Biochemist: The target is a LuxR-family two-component transcriptional regulator from Dyadobacter.

Target sequence: MNQITRILLVDDHELVLWALVAIIREKLPDTQVLSASTFDQGLETIKNTPVDLIILDIDVPGGNSTKMLEKLRSLRADIRVLIHTAMEEEDYSIKYLTAGADGFLSKASPLPTVAEAIQTVLRGEKYMSLKTQNLLANSYLKSVANPTKPKEASTITPREAEIITLLLQGKWTKEIASQLGIKWSTVSTHKLSIFEKFGVTNVIQLYKKILQDYPDLIDVSTTQVKPKS

Starting minibinder: SKYVKKLMKNPEFQKVLSAIYQAMQEMGIPEDEAEMRKEIAEMTKKELLKFIETQLKLVKKIKKISNDPALDKFIKKLEEMKKMVEQ

Here is the predicted structure of the unmutated complex.
Amino acid sequence: MNQITRILLVDDHELVLWALVAIIREKLPDTQVLSASTFDQGLETIKNTPVDLIILDIDVPGGNSTKMLEKLRSLRADIRVLIHTAMEEEDYSIKYLTAGADGFLSKASPLPTVAEAIQTVLRGEKYMSLKTQNLLANSYLKSVANPTKPKEASTITPREAEIITLLLQGKWTKEIASQLGIKWSTVSTHKLSIFEKFGVTNVIQLYKKILQDYPDLIDVSTTQVKPKS
Amino acid sequence: SKYVKKLMKNPEFQKVLSAIYQAMQEMGIPEDEAEMRKEIAEMTKKELLKFIETQLKLVKKIKKISNDPALDKFIKKLEEMKKMVEQ
Repeated sequence: MNQITRILLVDDHELVLWALVAIIREKLPDTQVLSASTFDQGLETIKNTPVDLIILDIDVPGGNSTKMLEKLRSLRADIRVLIHTAMEEEDYSIKYLTAGADGFLSKASPLPTVAEAIQTVLRGEKYMSLKTQNLLANSYLKSVANPTKPKEASTITPREAEIITLLLQGKWTKEIASQLGIKWSTVSTHKLSIFEKFGVTNVIQLYKKILQDYPDLIDVSTTQVKPKS
Repeated sequence: SKYVKKLMKNPEFQKVLSAIYQAMQEMGIPEDEAEMRKEIAEMTKKELLKFIETQLKLVKKIKKISNDPALDKFIKKLEEMKKMVEQ
């Protein structure tokens, strides 16, 4: 039976490894933590040991390519991948999330955010910062304003595109209705029409579909979407 | 409308609305339950039936491409709601 969660840390910076171990021990005391200082060492660990989550710096020896995700998944198809890197979020987050990463986290993130990201990805949910969500939303809005013929995007209306952007930002039906000046019922119907057009059943699947086929769009992960209180 | 507002006082109708909200949450559709109930309460009988029918049409299309059991629950509760409104 699965008795213990195993997290592999891949980073060649000793202080980063120590900080991650400390956070994990504090917030996830029932986990085993493994480490590697190169990507190839990380691959060898995954071959020999079941790993539930890899926290991966893409700026390590043997790394810095989205091919890393393909290699990881060829060894463990169900491994979860959280990118944790100092590389510029604007330049890399969409690329790695589109390639199949389950989250993207800046090393500049405060410790509570790091802990949240780890827990989110372990639950099977996607993690991305508000900054990355905004980058995807802005990029998608520019794409719709200057359409270049994406398949699913070419069948959506301008109103649906606006709603997609707001959904990926974590906006609720009431907020979308208010912001666009339309009825709640109209937004509710558009949400389902969007799901049908993209062949998905929820916002998380919509986000994954857009990331795979339209890398300039954001995903609204359940960790970034808060129920109204 | 007076008709829908009176219907919303029925405890069985309230249970169906709660179950619909729960199914939306299980599907990962972000929604505010109080706002949903407020908006439904303001609809006429005709508007509410049309809304339910449109939702059913779309969810049934989505079900053709997904085996998510939350879809079955959502469809079932929408059909229950429709029958109660048709009374």

How does the binder sit?

Structural biologist: Its fourth helix lies along the target from Trp184 to Gly199, while a loop and its third helix reach the target's Trp172, Thr173, Lys174 and Trp184. All structures and outcomes here are computed, not measured.

Biochemist: Binder Glu35 rests against the target's Lys174. Which way would E35R move binding?

Structural biologist: Downward, by prediction. The mutant can't be placed reliably, but arginine beside lysine suggests charge repulsion.

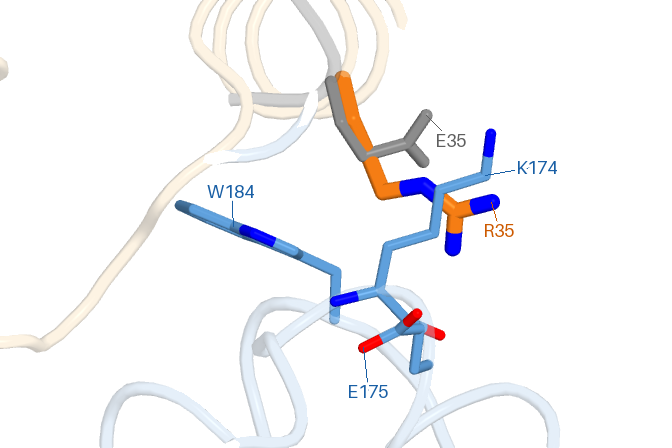
E35R overlaid on the parent's pose near target Lys174, Glu175 and Trp184, with the old side chain gray, the new one orange and target residues blue. Here and below, any dashes link polar atoms that lie close in one sampled model; only those that persist from model to model count as bonds in the text.

Biochemist: Binder Glu39 lies against target Trp184. After E39F, how well does it bind?

Structural biologist: Less well, the model predicts. Its placement is uncertain, so the contacts don't explain why an aromatic neighbor for the tryptophan doesn't help.

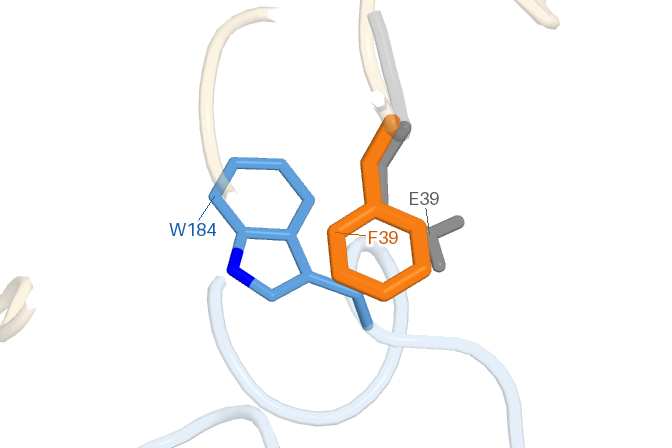
E39F beside target Trp184.

Biochemist: Ser66, in a binder loop, just grazes target Thr201. Does S66A damage the interface?

Structural biologist: No, predicted binding holds about level. Alanine grazes Thr201 too, so the hydroxyl seems dispensable. The parent sequence keeps serine.

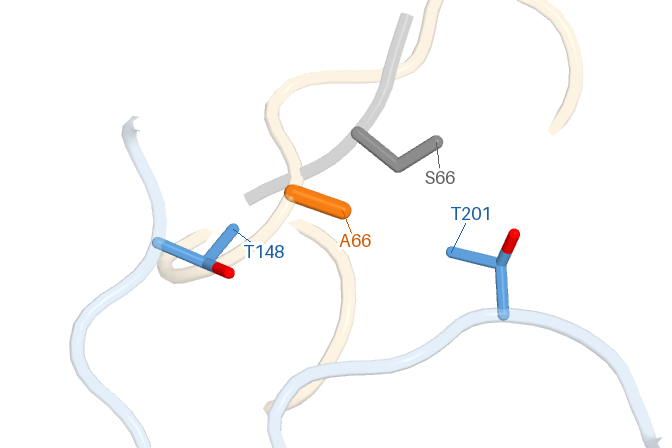
S66A with target Thr148 and Thr201.

Biochemist: Ile65, in the binder's fourth helix, touches target Gly199. Can the I65K mutant out-bind the parent sequence?

Structural biologist: Yes, it's predicted to. Lysine forms a salt bridge with target Glu196 and a hydrogen bond to its backbone, which probably explains the gain. Binder Met43 also reaches Trp184. This becomes the parent sequence.

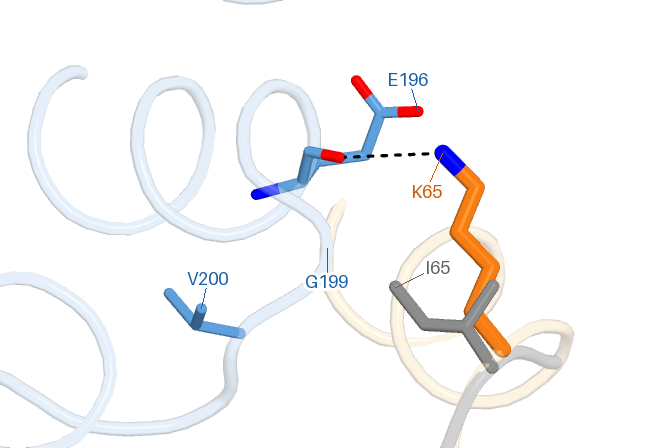
I65K with target Glu196, Gly199 and Val200.

Biochemist: Val59, in the same helix, meets target Leu192. In what direction does V59P take binding?

Structural biologist: Steeply downward in the prediction, with no dependable pose. Proline lacks the backbone NH a helix needs and probably distorts this one.

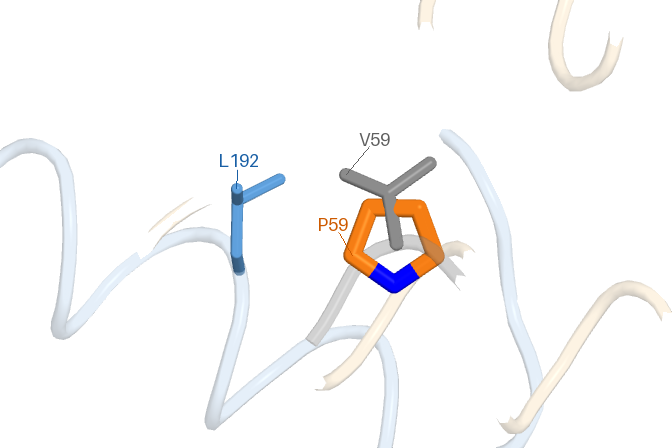
V59P overlaid on the parent's pose, beside target Leu192.

Biochemist: The binder's loop residue Glu31 hydrogen-bonds to target Thr173 and Trp184, leans on that tryptophan and now has a salt bridge to Lys191. How does E31R fare?

Structural biologist: Predicted binding is much weaker. The arrangement is unclear, but arginine presumably can't accept those hydrogen bonds and repels Lys191.

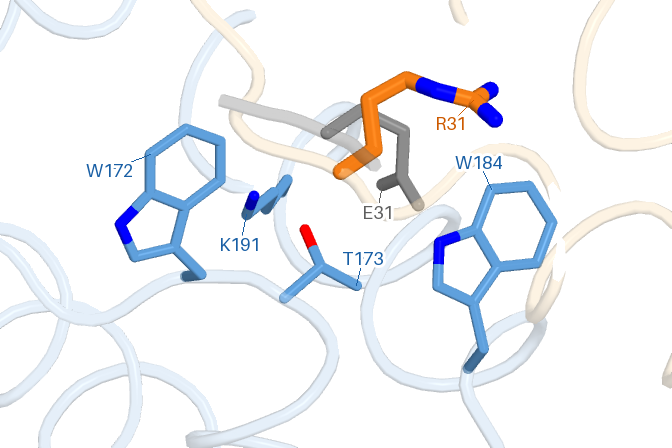
E31R among target Trp172, Thr173, Trp184 and Lys191.

Biochemist: Binder Met27 brushes target Leu192, Thr201 and Asn202, while Phe51 covers Trp184, Ser185 and Ser188. Do M27F and F51L together harm the interface?

Structural biologist: Yes, predicted binding suffers badly, and no trustworthy pose emerges. Added bulk at 27 or the lost ring at 51 could be responsible; the pair doesn't separate them.

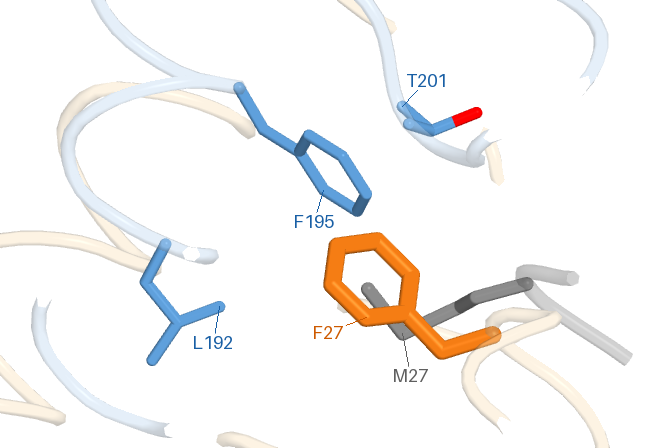
M27F, from the double mutant, near target Leu192, Phe195 and Thr201.

Biochemist: Leu58, in the binder's fourth helix, sits against target Thr189, Leu192 and Ser193. Can L58N beat the parent sequence?

Structural biologist: No, it's predicted to fall far short. The model can't settle its position, but a small polar amide is probably a poor partner for Leu192.

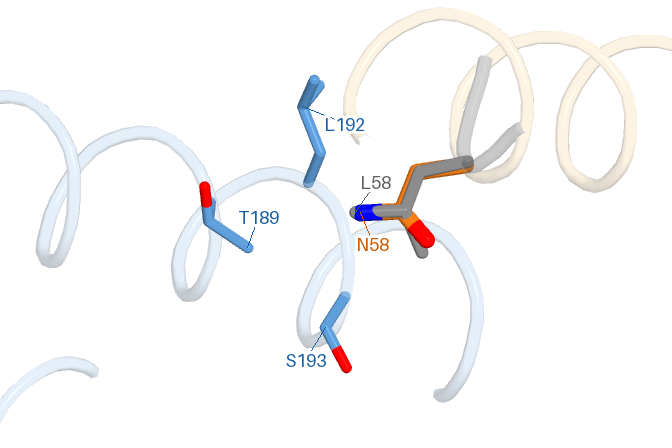
L58N with target Thr189, Leu192 and Ser193.

Biochemist: Back to binder Glu39, against target Trp184. Where would E39K send binding?

Structural biologist: Sharply downward, as computed, with the pose in doubt. Positive charge may be unwelcome near the target's lysines, though the tryptophan contact alone doesn't explain it.

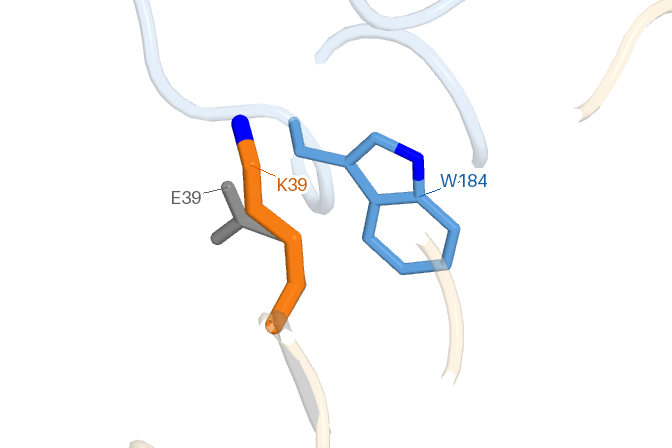
E39K overlaid on the parent's pose, beside target Trp184.

Biochemist: Binder Glu31 still engages target Thr173, Trp184 and Lys191. How well does E31K bind?

Structural biologist: Far less well, in the model, and it can't be positioned with confidence. Both basic replacements lose heavily, suggesting that this spot favors an acid.

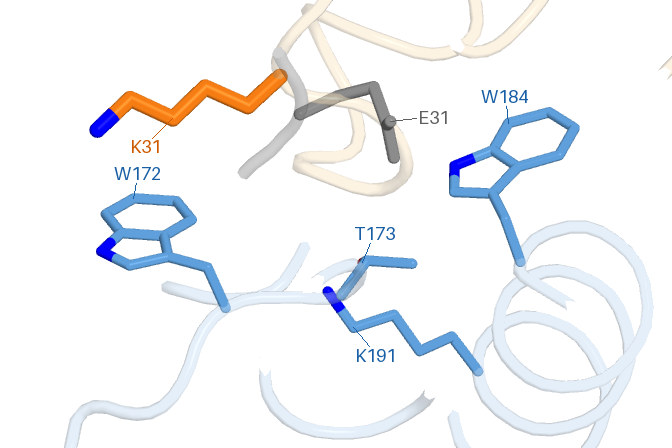
E31K among target Trp172, Thr173, Trp184 and Lys191.

Biochemist: Binder Glu35 now has a salt bridge to target Lys174, and Leu71, in the fifth helix, skims Thr201. Does E35R with L71I do damage?

Structural biologist: Yes, binding is expected to suffer, and the pose is unreliable. E35R also lost ground alone, so the charge reversal is the likelier cause. The effect of L71I is unknown.

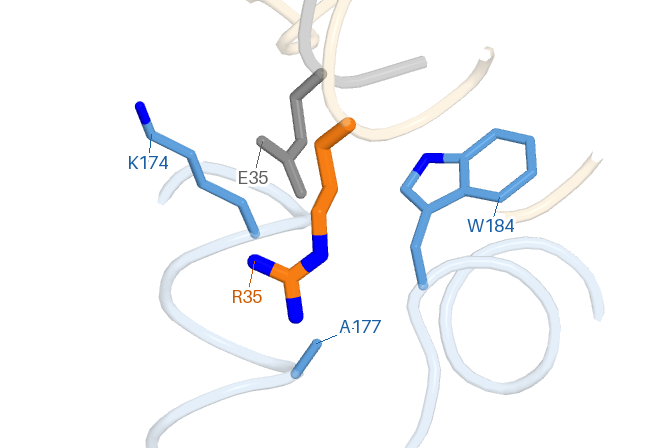
E35R, from the double mutant, near target Lys174, Ala177 and Trp184.

Biochemist: Ile62, in the binder's fourth helix, nestles against target Leu192, Phe195 and Glu196. Can I62R outdo the parent sequence?

Structural biologist: No, it trails far behind in predicted binding, with no clear placement. Despite the nearby Glu196, arginine would probably bury a charge against leucine and phenylalanine.

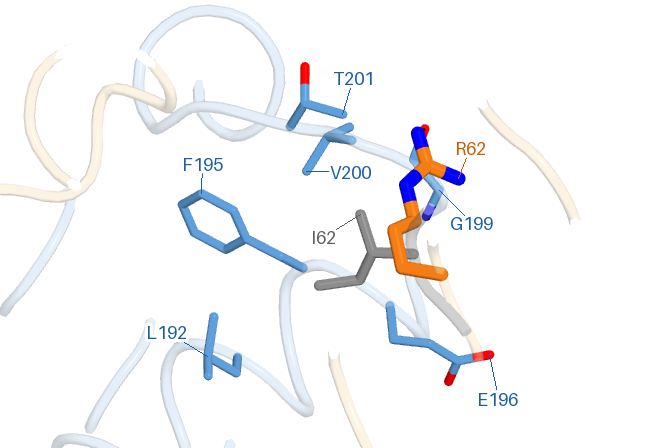
I62R with target Leu192, Phe195, Glu196 and Thr201.

Biochemist: Return to binder Leu58, on target Thr189, Leu192 and Ser193. Which way does L58T move binding?

Structural biologist: Downward, the prediction says, though less than with asparagine. The pose is uncertain; threonine may be too short and polar to cover the patch.

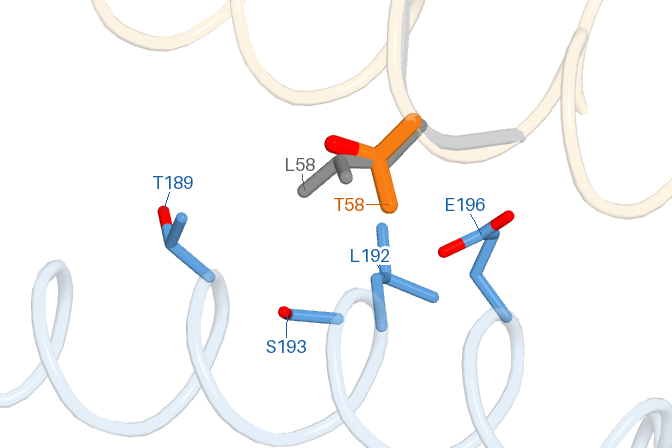
L58T overlaid on the parent's pose, near target Thr189, Leu192 and Ser193.

Biochemist: And with L58Y replacing that same leucine, how well does it bind?

Structural biologist: About as well as before, by prediction. Tyrosine reaches the same three target residues, suggesting that a large, mostly nonpolar side chain is what counts. Binder Lys65 loses its bonds to Glu196, however. The parent sequence keeps leucine.

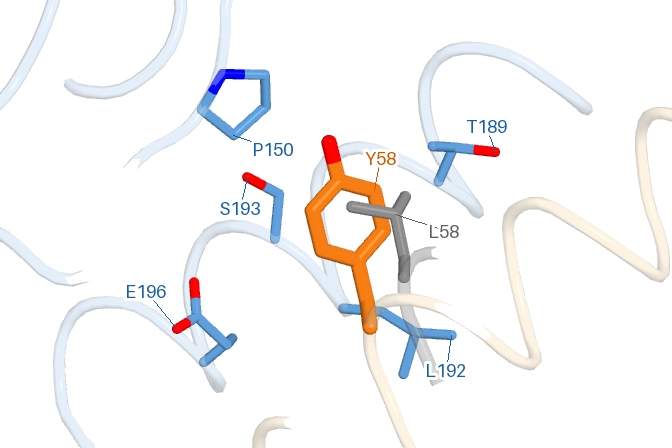
L58Y with target Thr189, Leu192, Ser193 and Glu196.

Biochemist: The binder's loop residue Ile29 touches target Phe195, and Ile62 meets Leu192, Phe195 and Glu196. Do I29L and I62L together hurt the interface?

Structural biologist: No, they're predicted to benefit binding. Leu29 stays on Phe195. Leu62 leaves Leu192, keeps Phe195 and Glu196, and adds Gly199 and Thr201. Binder Lys65 reaches Gly199 and Asp68 hydrogen-bonds to Thr201, while Pro30 loses its backbone bond to Lys191. Leucine's different branching may improve the fit, but neither edit can take sole credit. Both enter the parent sequence.

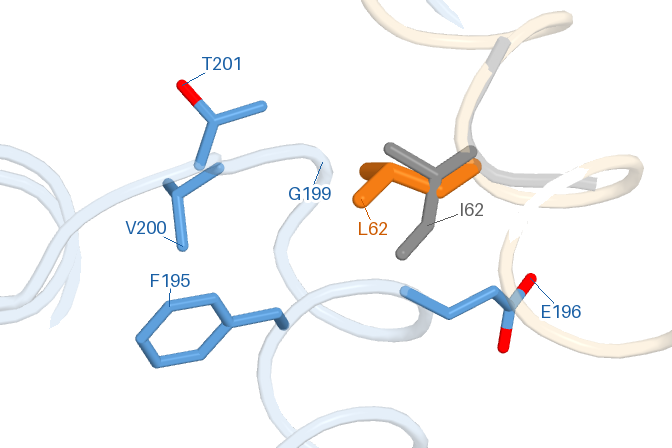
I62L, from the double mutant, with the earlier binder overlaid on the new pose near target Phe195, Glu196, Gly199 and Thr201.

Biochemist: Binder Glu39 remains against target Trp184. Can E39L out-bind the new parent sequence?

Structural biologist: No, it falls short in the prediction. Leucine keeps that contact, and binder Ile40 and Asp32 gain contacts with Trp184 and Trp172 respectively, so the contacts don't explain the drop. All three replacements at 39 remove a negative charge, which may be what matters.

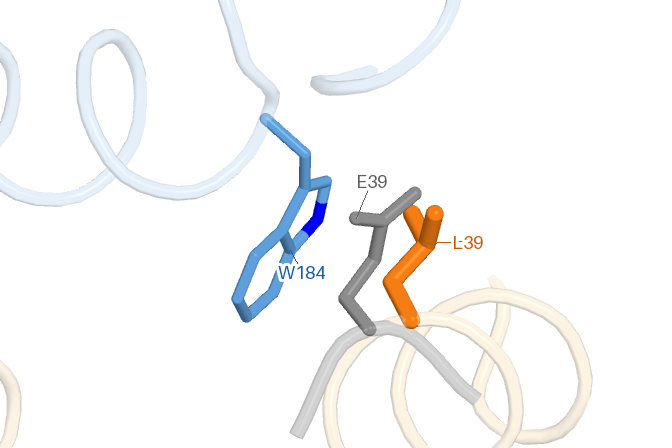
E39L beside target Trp184.

Biochemist: Binder Leu62 spans target Phe195, Glu196, Gly199 and Thr201. In what direction would L62S shift binding?

Structural biologist: Downward, as modelled. Serine only brushes Glu196, and binder Lys65 leaves Gly199. Binder Pro30 regains its bond to Lys191, Lys61 pairs with Glu196 and Phe74 meets Leu192, but these apparently can't make up for the lost nonpolar bulk.

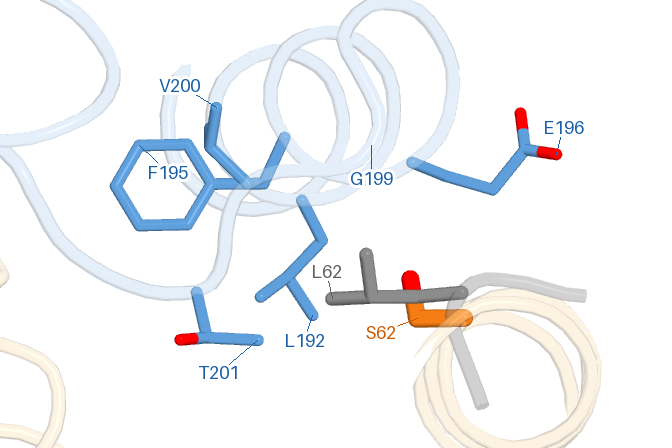
L62S with target Phe195, Glu196, Gly199 and Thr201.

Biochemist: Leu29, in the binder's loop, rests on target Phe195. After L29E, how well does it bind?

Structural biologist: Far better than before, the model predicts. Glutamate keeps Phe195, touches Asn202, forms a salt bridge with Lys191 and hydrogen-bonds to the backbone of Val203. Binder Met27 regains a backbone hydrogen bond to Asn202, though Glu31 lets go of Trp184. The side chain's carbon stem probably preserves the nonpolar contact while its carboxylate finds partners leucine couldn't use. This edit is carried forward.

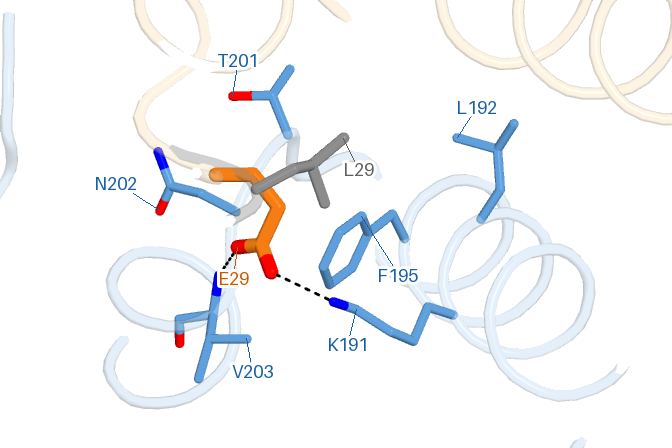
L29E with target Lys191, Phe195, Asn202 and Val203.

Biochemist: Which design comes out best overall?

Structural biologist: That one, carrying I29E, I62L and I65K relative to the start. Its modelled interface is confident and its predicted binding far better.

Final sequence: SKYVKKLMKNPEFQKVLSAIYQAMQEMGEPEDEAEMRKEIAEMTKKELLKFIETQLKLVKKLKKKSNDPALDKFIKKLEEMKKMVEQ

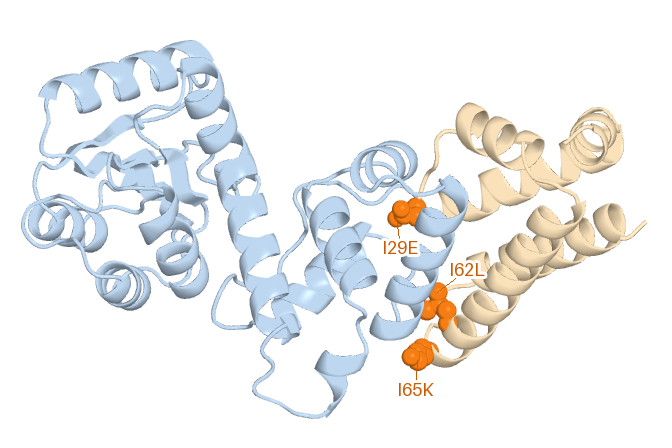
The final complex, with the target pale blue, the binder pale orange and side chains that differ from the start as orange spheres.

Biochemist: So what does this target want from a binder?

Structural biologist: The predictions favor acids facing its lysines: binder Glu29 and Glu31 at Lys191, and Glu35 at Lys174. They also prefer glutamate at 39, beside Trp184, for less clear reasons, and lysine at 65, facing the target's Glu196.

Along the binder's fourth helix, they favor substantial nonpolar side chains: leucine or tyrosine at 58, against target Leu192, and leucine at 62, against Phe195. Binder Phe51 and Val59 complete that face, though their side chains' individual contributions are unresolved.

They disfavor positive charge at 31, 35, 39 or 62, small polar residues at 58 or 62, proline at 59, and the combination of M27F and F51L.